# Design review: a minibinder for a bacterial MBG domain-containing protein

The target is a bacterial MBG domain-containing protein.

Target sequence: MVPNSSFRTVTPSDTYAIKGGPARALYVGGTGAVAALNENGVAVTFEAVPAGAVLPIATARVNATGTTATNIIAL

Starting binder: SKQMRKNLKKSLKNYKEALKLLKAKDYKGFWKFVKKVGKEYVKQAKKFLKAYGSYDKLEKAVKEAVEAIEEALAQ

The two are predicted to dock like this:
Amino acid sequence: MVPNSSFRTVTPSDTYAIKGGPARALYVGGTGAVAALNENGVAVTFEAVPAGAVLPIATARVNATGTTATNIIAL
Amino acid sequence: SKQMRKNLKKSLKNYKEALKLLKAKDYKGFWKFVKKVGKEYVKQAKKFLKAYGSYDKLEKAVKEAVEAIEEALAQ
């Protein structure tokens, strides 16, 4: 186990899960949409997420399709 | 980054207030608080409530976000 695995950069992908395991929450550094999987593996899209916001979503994957936000960081 | 930590501290303050209101089952107060933070957050919070299916699940998600932010800031 890596003791300092918070602040993992998320590369949106339609096929690959978040490196290092599911996020507990997502920090959004650049304004945009975030398409993230819910607990049932279904993507939910959050439009116009403002830069600096934290989404309170536990997710295994951020899809490339539907995601326009940048600098997404798994917490 | 210094800006990300600043944004996380602001988010933490807001999430702690939201959690307090949800724990108290003060849902009128919760929505008034969300609106005070920003009108754009009302739509996002409604989407989260719909996605989670209940106020209890939303409360749990907010609590997990608080913990994730606290752990990230401790690093």

All structures here are predicted, and every binding outcome is computed from them rather than measured.

## Round 1: S11F+K57E+I69V

Binder S11 and I69 both rest against target V54, while K57 has no stable contact. Compared with the starting design, the binder carrying these swaps shows a predicted loss of affinity, and they are dropped.

F11 still meets target V54, but V69 only grazes target V54 and L75. Looser hydrophobic packing may be responsible, though the swaps cannot be separated.

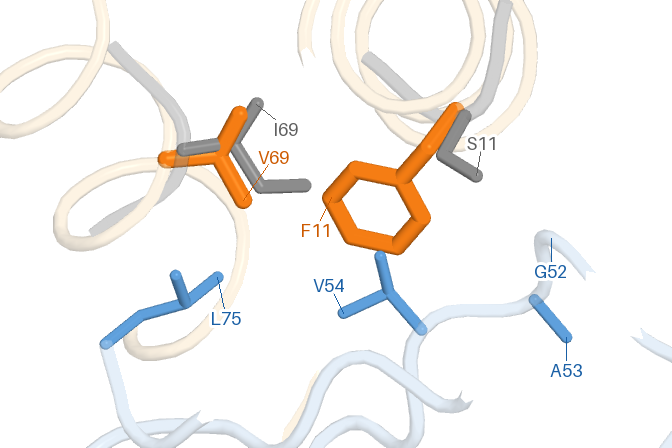
S11F and I69V, with old side chains in gray, new ones in orange, and target G52, A53, V54 and L75 in blue. Each close-up shows one of several predicted models, with close polar atoms joined by dashes; the discussion ignores those that don't recur across predictions.

## Round 2: M4F+E64D+A68W+I69V

Binder M4 lies against target F7, Y27 and I73. On helix 4, E64 forms a salt bridge with target R24, A68 touches target R24 and L75, and I69 meets target V54. Adding these swaps is predicted to make binding far weaker.

The binder can no longer be placed reliably on the target. The two aromatic rings may overfill their sites, but there are no contacts to confirm this.

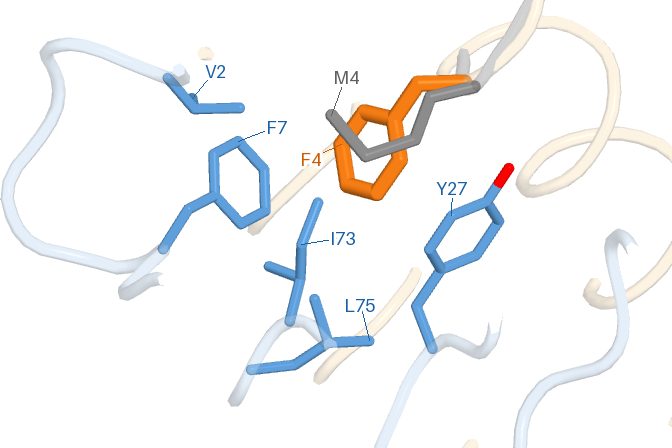
M4F beside target F7, Y27 and I73.

## Round 3: Y52R

Binder Y52, on helix 3, hydrogen-bonds to the backbone of target P56. If arginine is introduced, the computed verdict is essentially no change, so tyrosine stays.

R52 forms a salt bridge with target E39, apparently trading one polar contact for another of similar value.

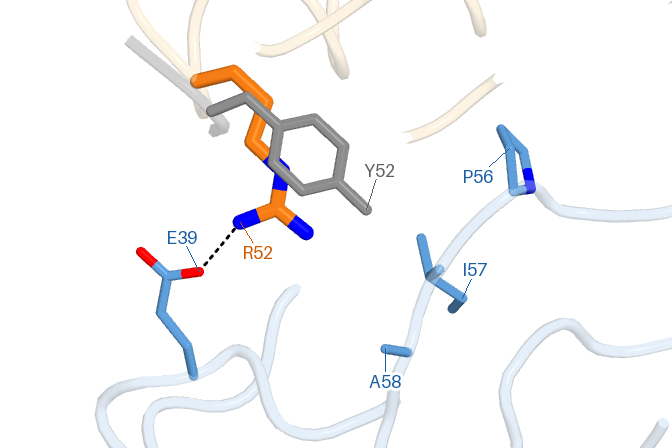
Y52R with target E39, P56, I57 and A58.

## Round 4: M4L+Y41S+K57R+E71R

Binder M4 touches target F7, Y27 and I73, Y41 covers target P50, K57 has no regular partner, and E71 pairs with target R24. Compared with the starting design, this variant shows about the same predicted affinity and is set aside.

L4 keeps target F7 and Y27, S41 loses contact, and R71 puts a positive charge beside target R24. A new salt bridge from R57 to target E39 may offset these costs.

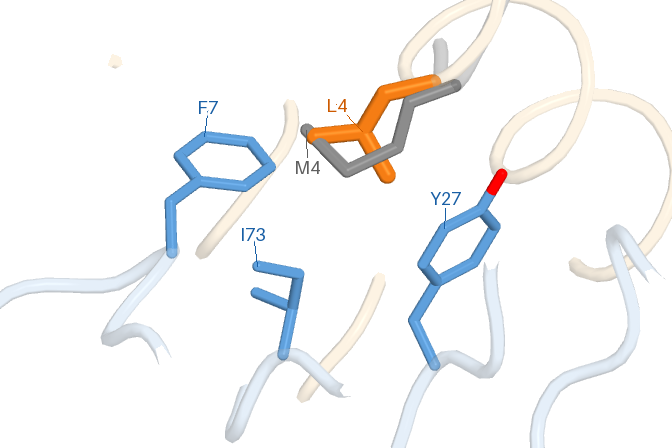
M4L against target F7, Y27 and I73.

## Round 5: S11Y+K47R+A68F+A72T

Binder S11 meets target V54, and K47 hydrogen-bonds to the target T45 backbone while lying on target F46. A68 touches target R24 and L75, and A72 touches target F7. These swaps are expected to weaken binding greatly.

No dependable binding arrangement emerges. As in round 2, a large ring replaces A68, which suggests crowding there without proving it.

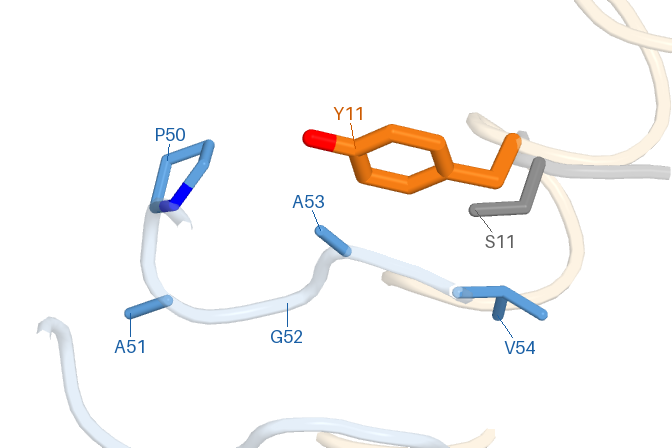
S11Y near target residues P50 through V54.

## Round 6: L8I+Y41Q+E71D

Binder L8 sits on target F7 and Y27, Y41 covers target P50, and E71 pairs with target R24. With these swaps, the predicted verdict is improvement, and the variant replaces the starting binder as the best design so far.

I8 keeps both aromatic partners, D71 keeps the salt bridge, and Q41 makes no lasting contact. The contacts do not explain the gain, although isoleucine or the shorter acid may fit more neatly.

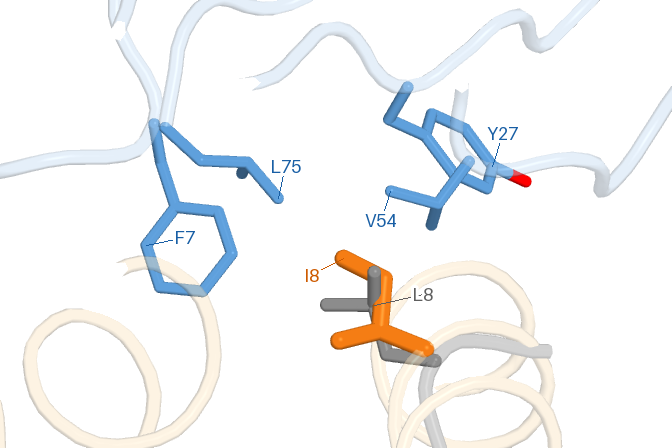
L8I with target F7, Y27, V54 and L75.

## Round 7: I8L+E40L+A74F

Binder I8 touches target F7 and Y27, E40 brushes target A48, and A74 has no steady partner. Relative to the best design so far, this variant loses predicted affinity and is discarded.

L8 keeps target Y27 but loses target F7, L40 reaches target P50, and F74 finds no partner. Together with round 6, this hints that isoleucine suits position 8, but neither round isolates it.

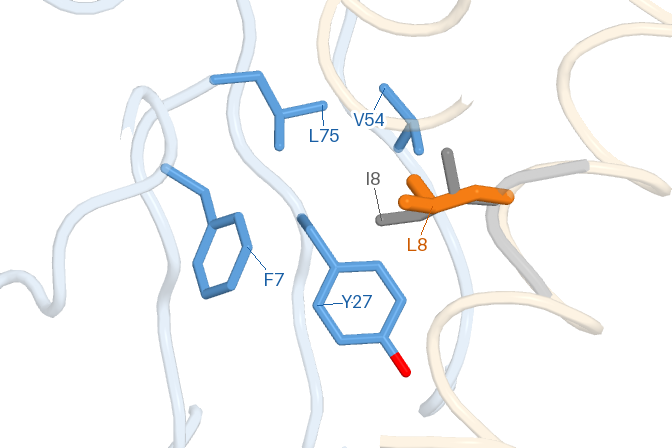
I8L with target F7, Y27, V54 and L75.

## Round 8: E67D

Binder E67, on helix 4, only skims target R24. Shortening it should leave modelled binding no different, and E67 stays.

D67 is just as marginal, probably because the swap preserves the charge at a position that contributes little.

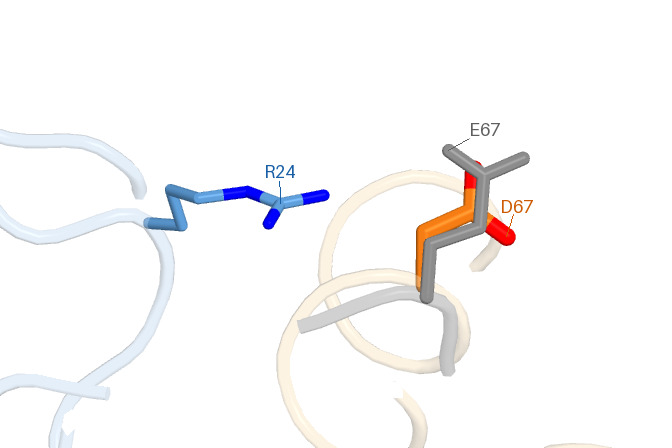
E67D near target R24.

## Round 9: A65F

Binder A65, on helix 4, rests against target P56. If phenylalanine is introduced, the computed verdict is severe impairment.

F65 touches target A25, V54, L55 and P56, and I8 gains target L75. However, F48 loses target L55, and Y52 loses its hydrogen bond to the target P56 backbone. The ring seems to act as a wedge, making its own contacts at the expense of helix 3.

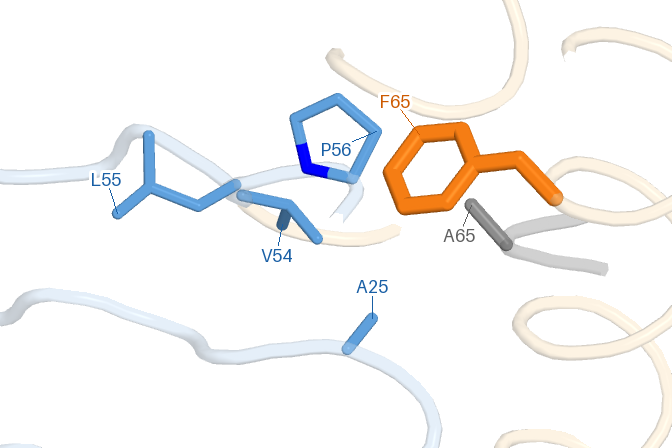
A65F among target A25, V54, L55 and P56.

## Round 10: Y15L

Binder Y15, on helix 1, hydrogen-bonds to the target V54 backbone and lies against target V54 and P56. Compared with the best design so far, the leucine variant shows little change in predicted affinity and is not adopted.

L15 has no persistent contact, so the tyrosine's interactions appear dispensable in this design.

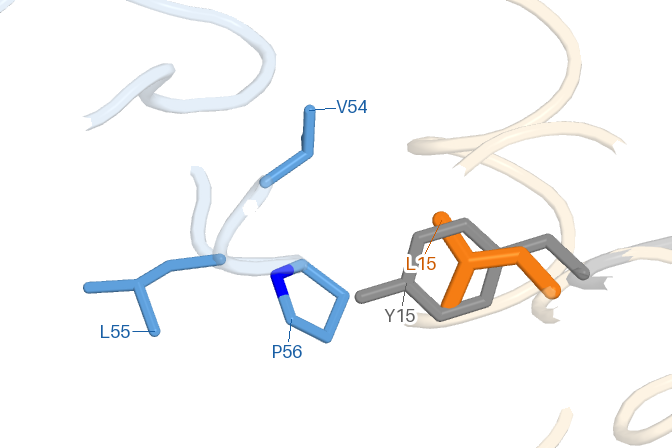
Y15L beside target V54, L55 and P56.

## Round 11: Q44M

In the best design so far, binder Q44 on helix 3 leans on target P50. Adding methionine is predicted to tighten binding, and the swap is carried forward.

M44 lightly touches target F46, E47, V49 and L55. This patch is mostly hydrophobic, so a flexible nonpolar chain plausibly suits it better than an amide, which is costly to remove from water.

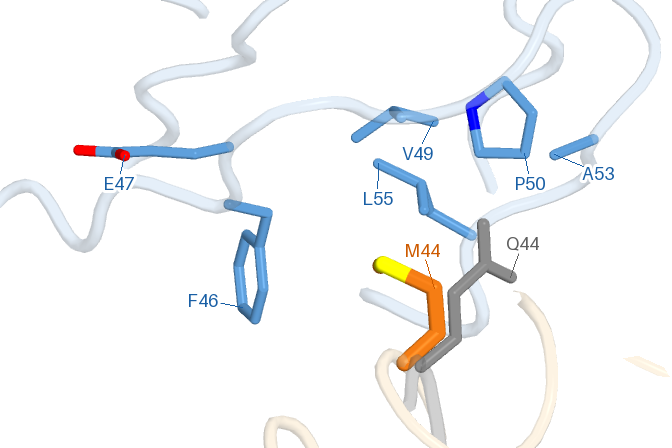
Q44M with target F46, E47, V49, P50 and L55.

## Round 12: Y15H+Q41Y+A51L+L73Y

Binder Y15 bonds to the target V54 backbone and touches target V54 and P56. Q41 and A51 lack stable contacts, and L73 grazes target F7. With these swaps, the modelled verdict is improvement, and all are kept.

H15 preserves the backbone bond. Y41 covers target P50 and A53, L51 reaches target V44, and Y73 settles on target F7. E40 and M44 also gain target P50, and A68 gains target L75. Wider coverage of nonpolar surface is a likely reason, though no single swap can take the credit.

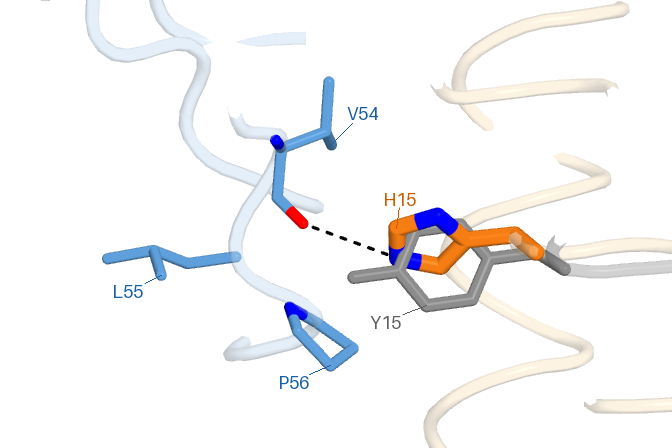
Y15H beside target V54, L55 and P56.

## Round 13: Y41K+Y52A+V62F+D71N

Binder Y41 covers target P50 and A53, Y52 bonds to the target P56 backbone, V62 skims that proline, and D71 pairs with target R24. Against the best design so far, this variant shows a large predicted loss of affinity.

K41 and N71 scarcely reach their partners, and A52 loses contact. F62 meets target P56, and E64 and E67 pick up target R24, but these gains apparently cannot repay the combined loss of packing and polar contacts.

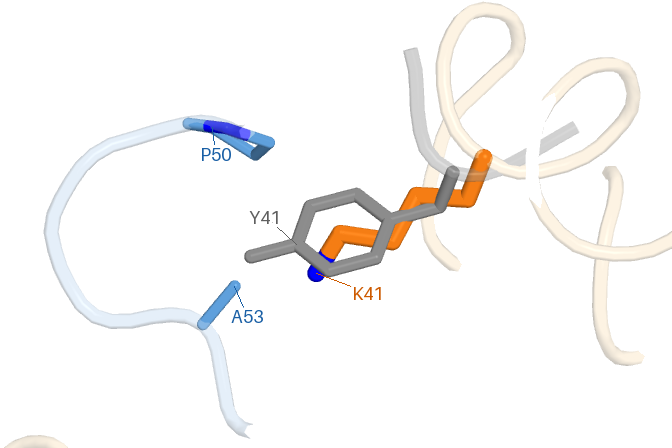
Y41K near target P50 and A53.

## Round 14: F48Y+A72F

Binder F48 nestles among target F46, L55, P56 and I57. A72 touches target F7 and makes a backbone hydrogen bond to target S6. Adding this pair is expected to make binding much weaker.

Y48 retains only target F46 and P56. F72 meets target F7 and L75, while Y73 loses target F7. Either a hydroxyl in a nonpolar site or crowding at position 72 could be responsible.

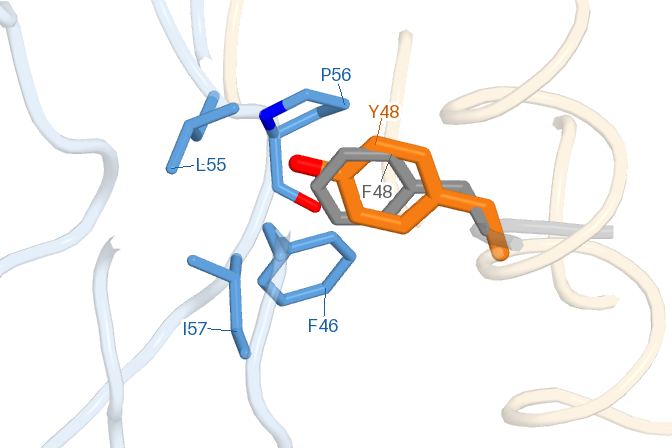
F48Y among target F46, L55, P56 and I57.

## Round 15: N7S

Binder N7, on helix 1, hydrogen-bonds to target Y27 and also touches target G52. If serine is introduced, the predicted verdict is no real change, and N7 remains.

S7 still lies against target Y27 without the hydrogen bond, suggesting that this bond adds little.

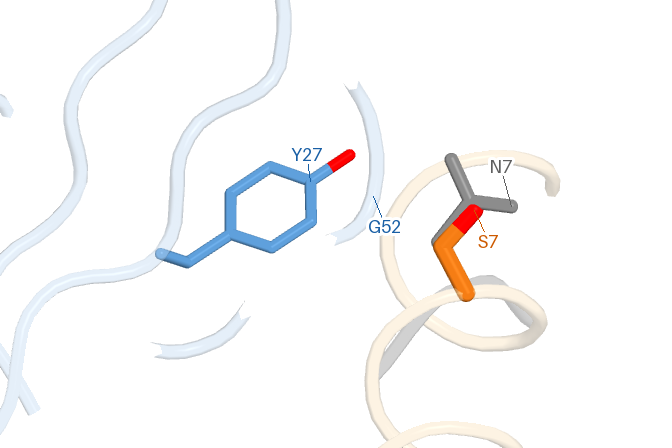
N7S with target Y27 and G52.

## Round 16: K47A+F48L

Binder K47 lies on target F46, and F48 contacts target F46, L55, P56 and I57. Compared with the best design so far, this variant has similar computed affinity and is not retained.

A47 still touches target F46, and L48 keeps target F46 and P56. These are the partners Y48 keeps in round 14, so losing target L55 and I57 need not be costly in itself.

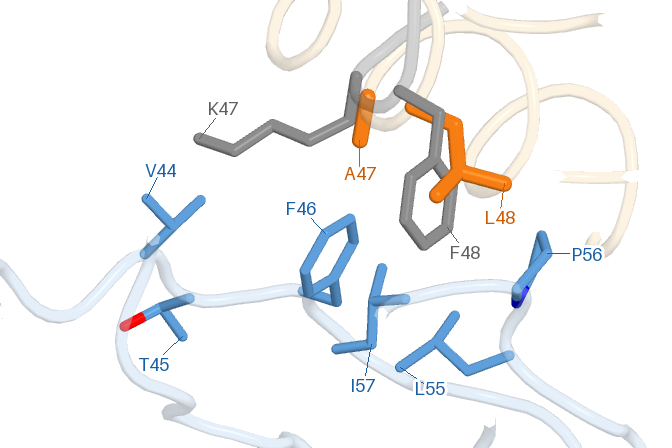
F48L and K47A with target V44, T45, F46, L55, P56 and I57.

## Round 17: E40D+F48Y

Binder E40 rests on target P50, and F48 occupies the site formed by target F46, L55, P56 and I57. These swaps are predicted to weaken binding sharply.

D40 keeps target P50, while Y48 again holds only target F46 and P56. Tyrosine is never tested alone, but both variants containing it fare badly and the leucine variant does not. Its hydroxyl may lack room or a hydrogen-bond partner.

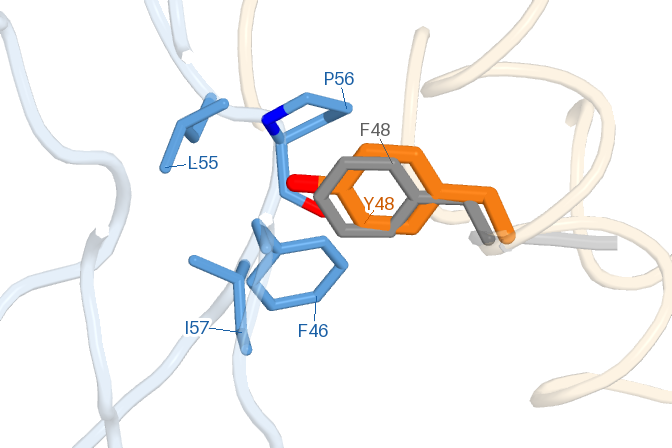
F48Y against target F46, L55, P56 and I57.

## Round 18: F48V

Binder F48 starts from the same contacts with target F46, L55, P56 and I57. With valine, the computed verdict is about the same binding, so F48 stays.

V48 keeps all but target L55, although M44 loses target V49 and P50, and Y52 loses its backbone bond. Nonpolar character seems to matter more here than an aromatic ring.

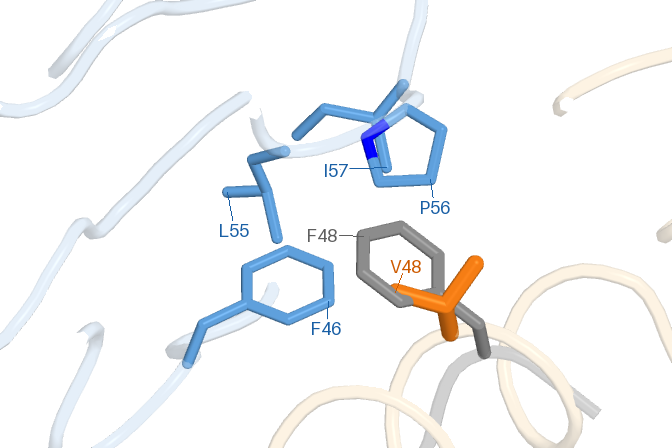
F48V among target F46, L55, P56 and I57.

## Round 19: K47R+L51Y

On helix 3, binder K47 touches target F46 and L51 touches target V44. Compared with the best design so far, the binder carrying both swaps gains predicted affinity, and both are kept.

R47 stays on target F46 and hydrogen-bonds to the target T45 backbone. Y51 spreads across target N38, V44, F46 and I57, while M44 exchanges target V49 and P50 for target A53. The added bond and the broader ring may both contribute.

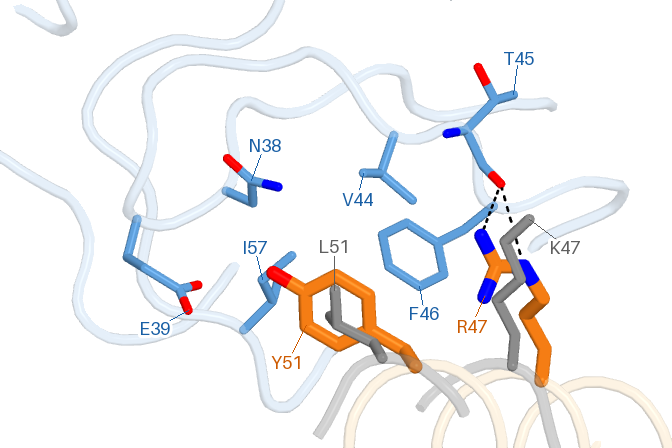
L51Y and K47R with target N38, V44, T45, F46 and I57.

## The resulting design

The round 19 binder is the best overall, with predicted binding far better than at the start. It carries L8I+Y15H+Q44M+K47R+A51Y+E71D+L73Y, with position 41 back at its original tyrosine, and its interface is modelled with confidence.

Final binder: SKQMRKNIKKSLKNHKEALKLLKAKDYKGFWKFVKKVGKEYVKMAKRFLKYYGSYDKLEKAVKEAVEAIEDAYAQ

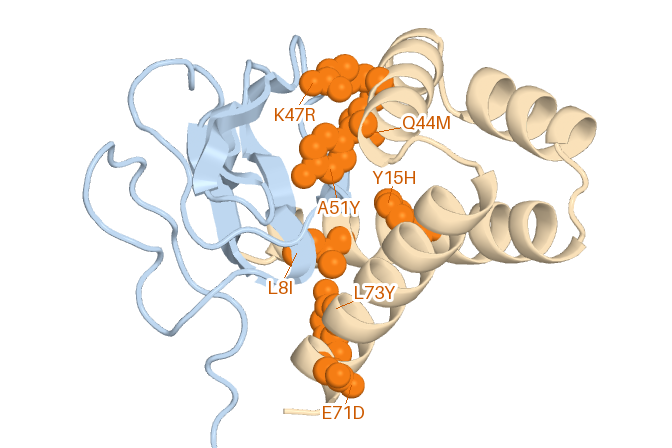
The final complex, with the target in pale blue, the binder in pale orange, and side chains that differ from the start as orange spheres.

## What this target wants from a binder

The predictions favor broad nonpolar coverage from binder helix 3. That means tyrosine at 41 over target P50, methionine at 44 near target A53 and L55, and a hydrophobic residue at 48 against target F46 and P56. Arginine at 47 and tyrosine at 51 are favored as a pair along target V44 to F46.

On helices 1 and 4, the favored design surrounds target F7 with M4, I8, A72 and Y73, covers target V54 with S11 and I69, and offers D71 to target R24. Support for these choices comes from combined swaps. The hydrogen bonds from binder positions 7 and 15 each appear optional.

The predictions also favor keeping the alanines at binder positions 65, 68 and 72. Avoid large rings there, most clearly at 65, where the swap is tested alone, and avoid tyrosine at 48. Bulk seems to help where it reaches uncovered target surface and to hurt where a helix already sits close.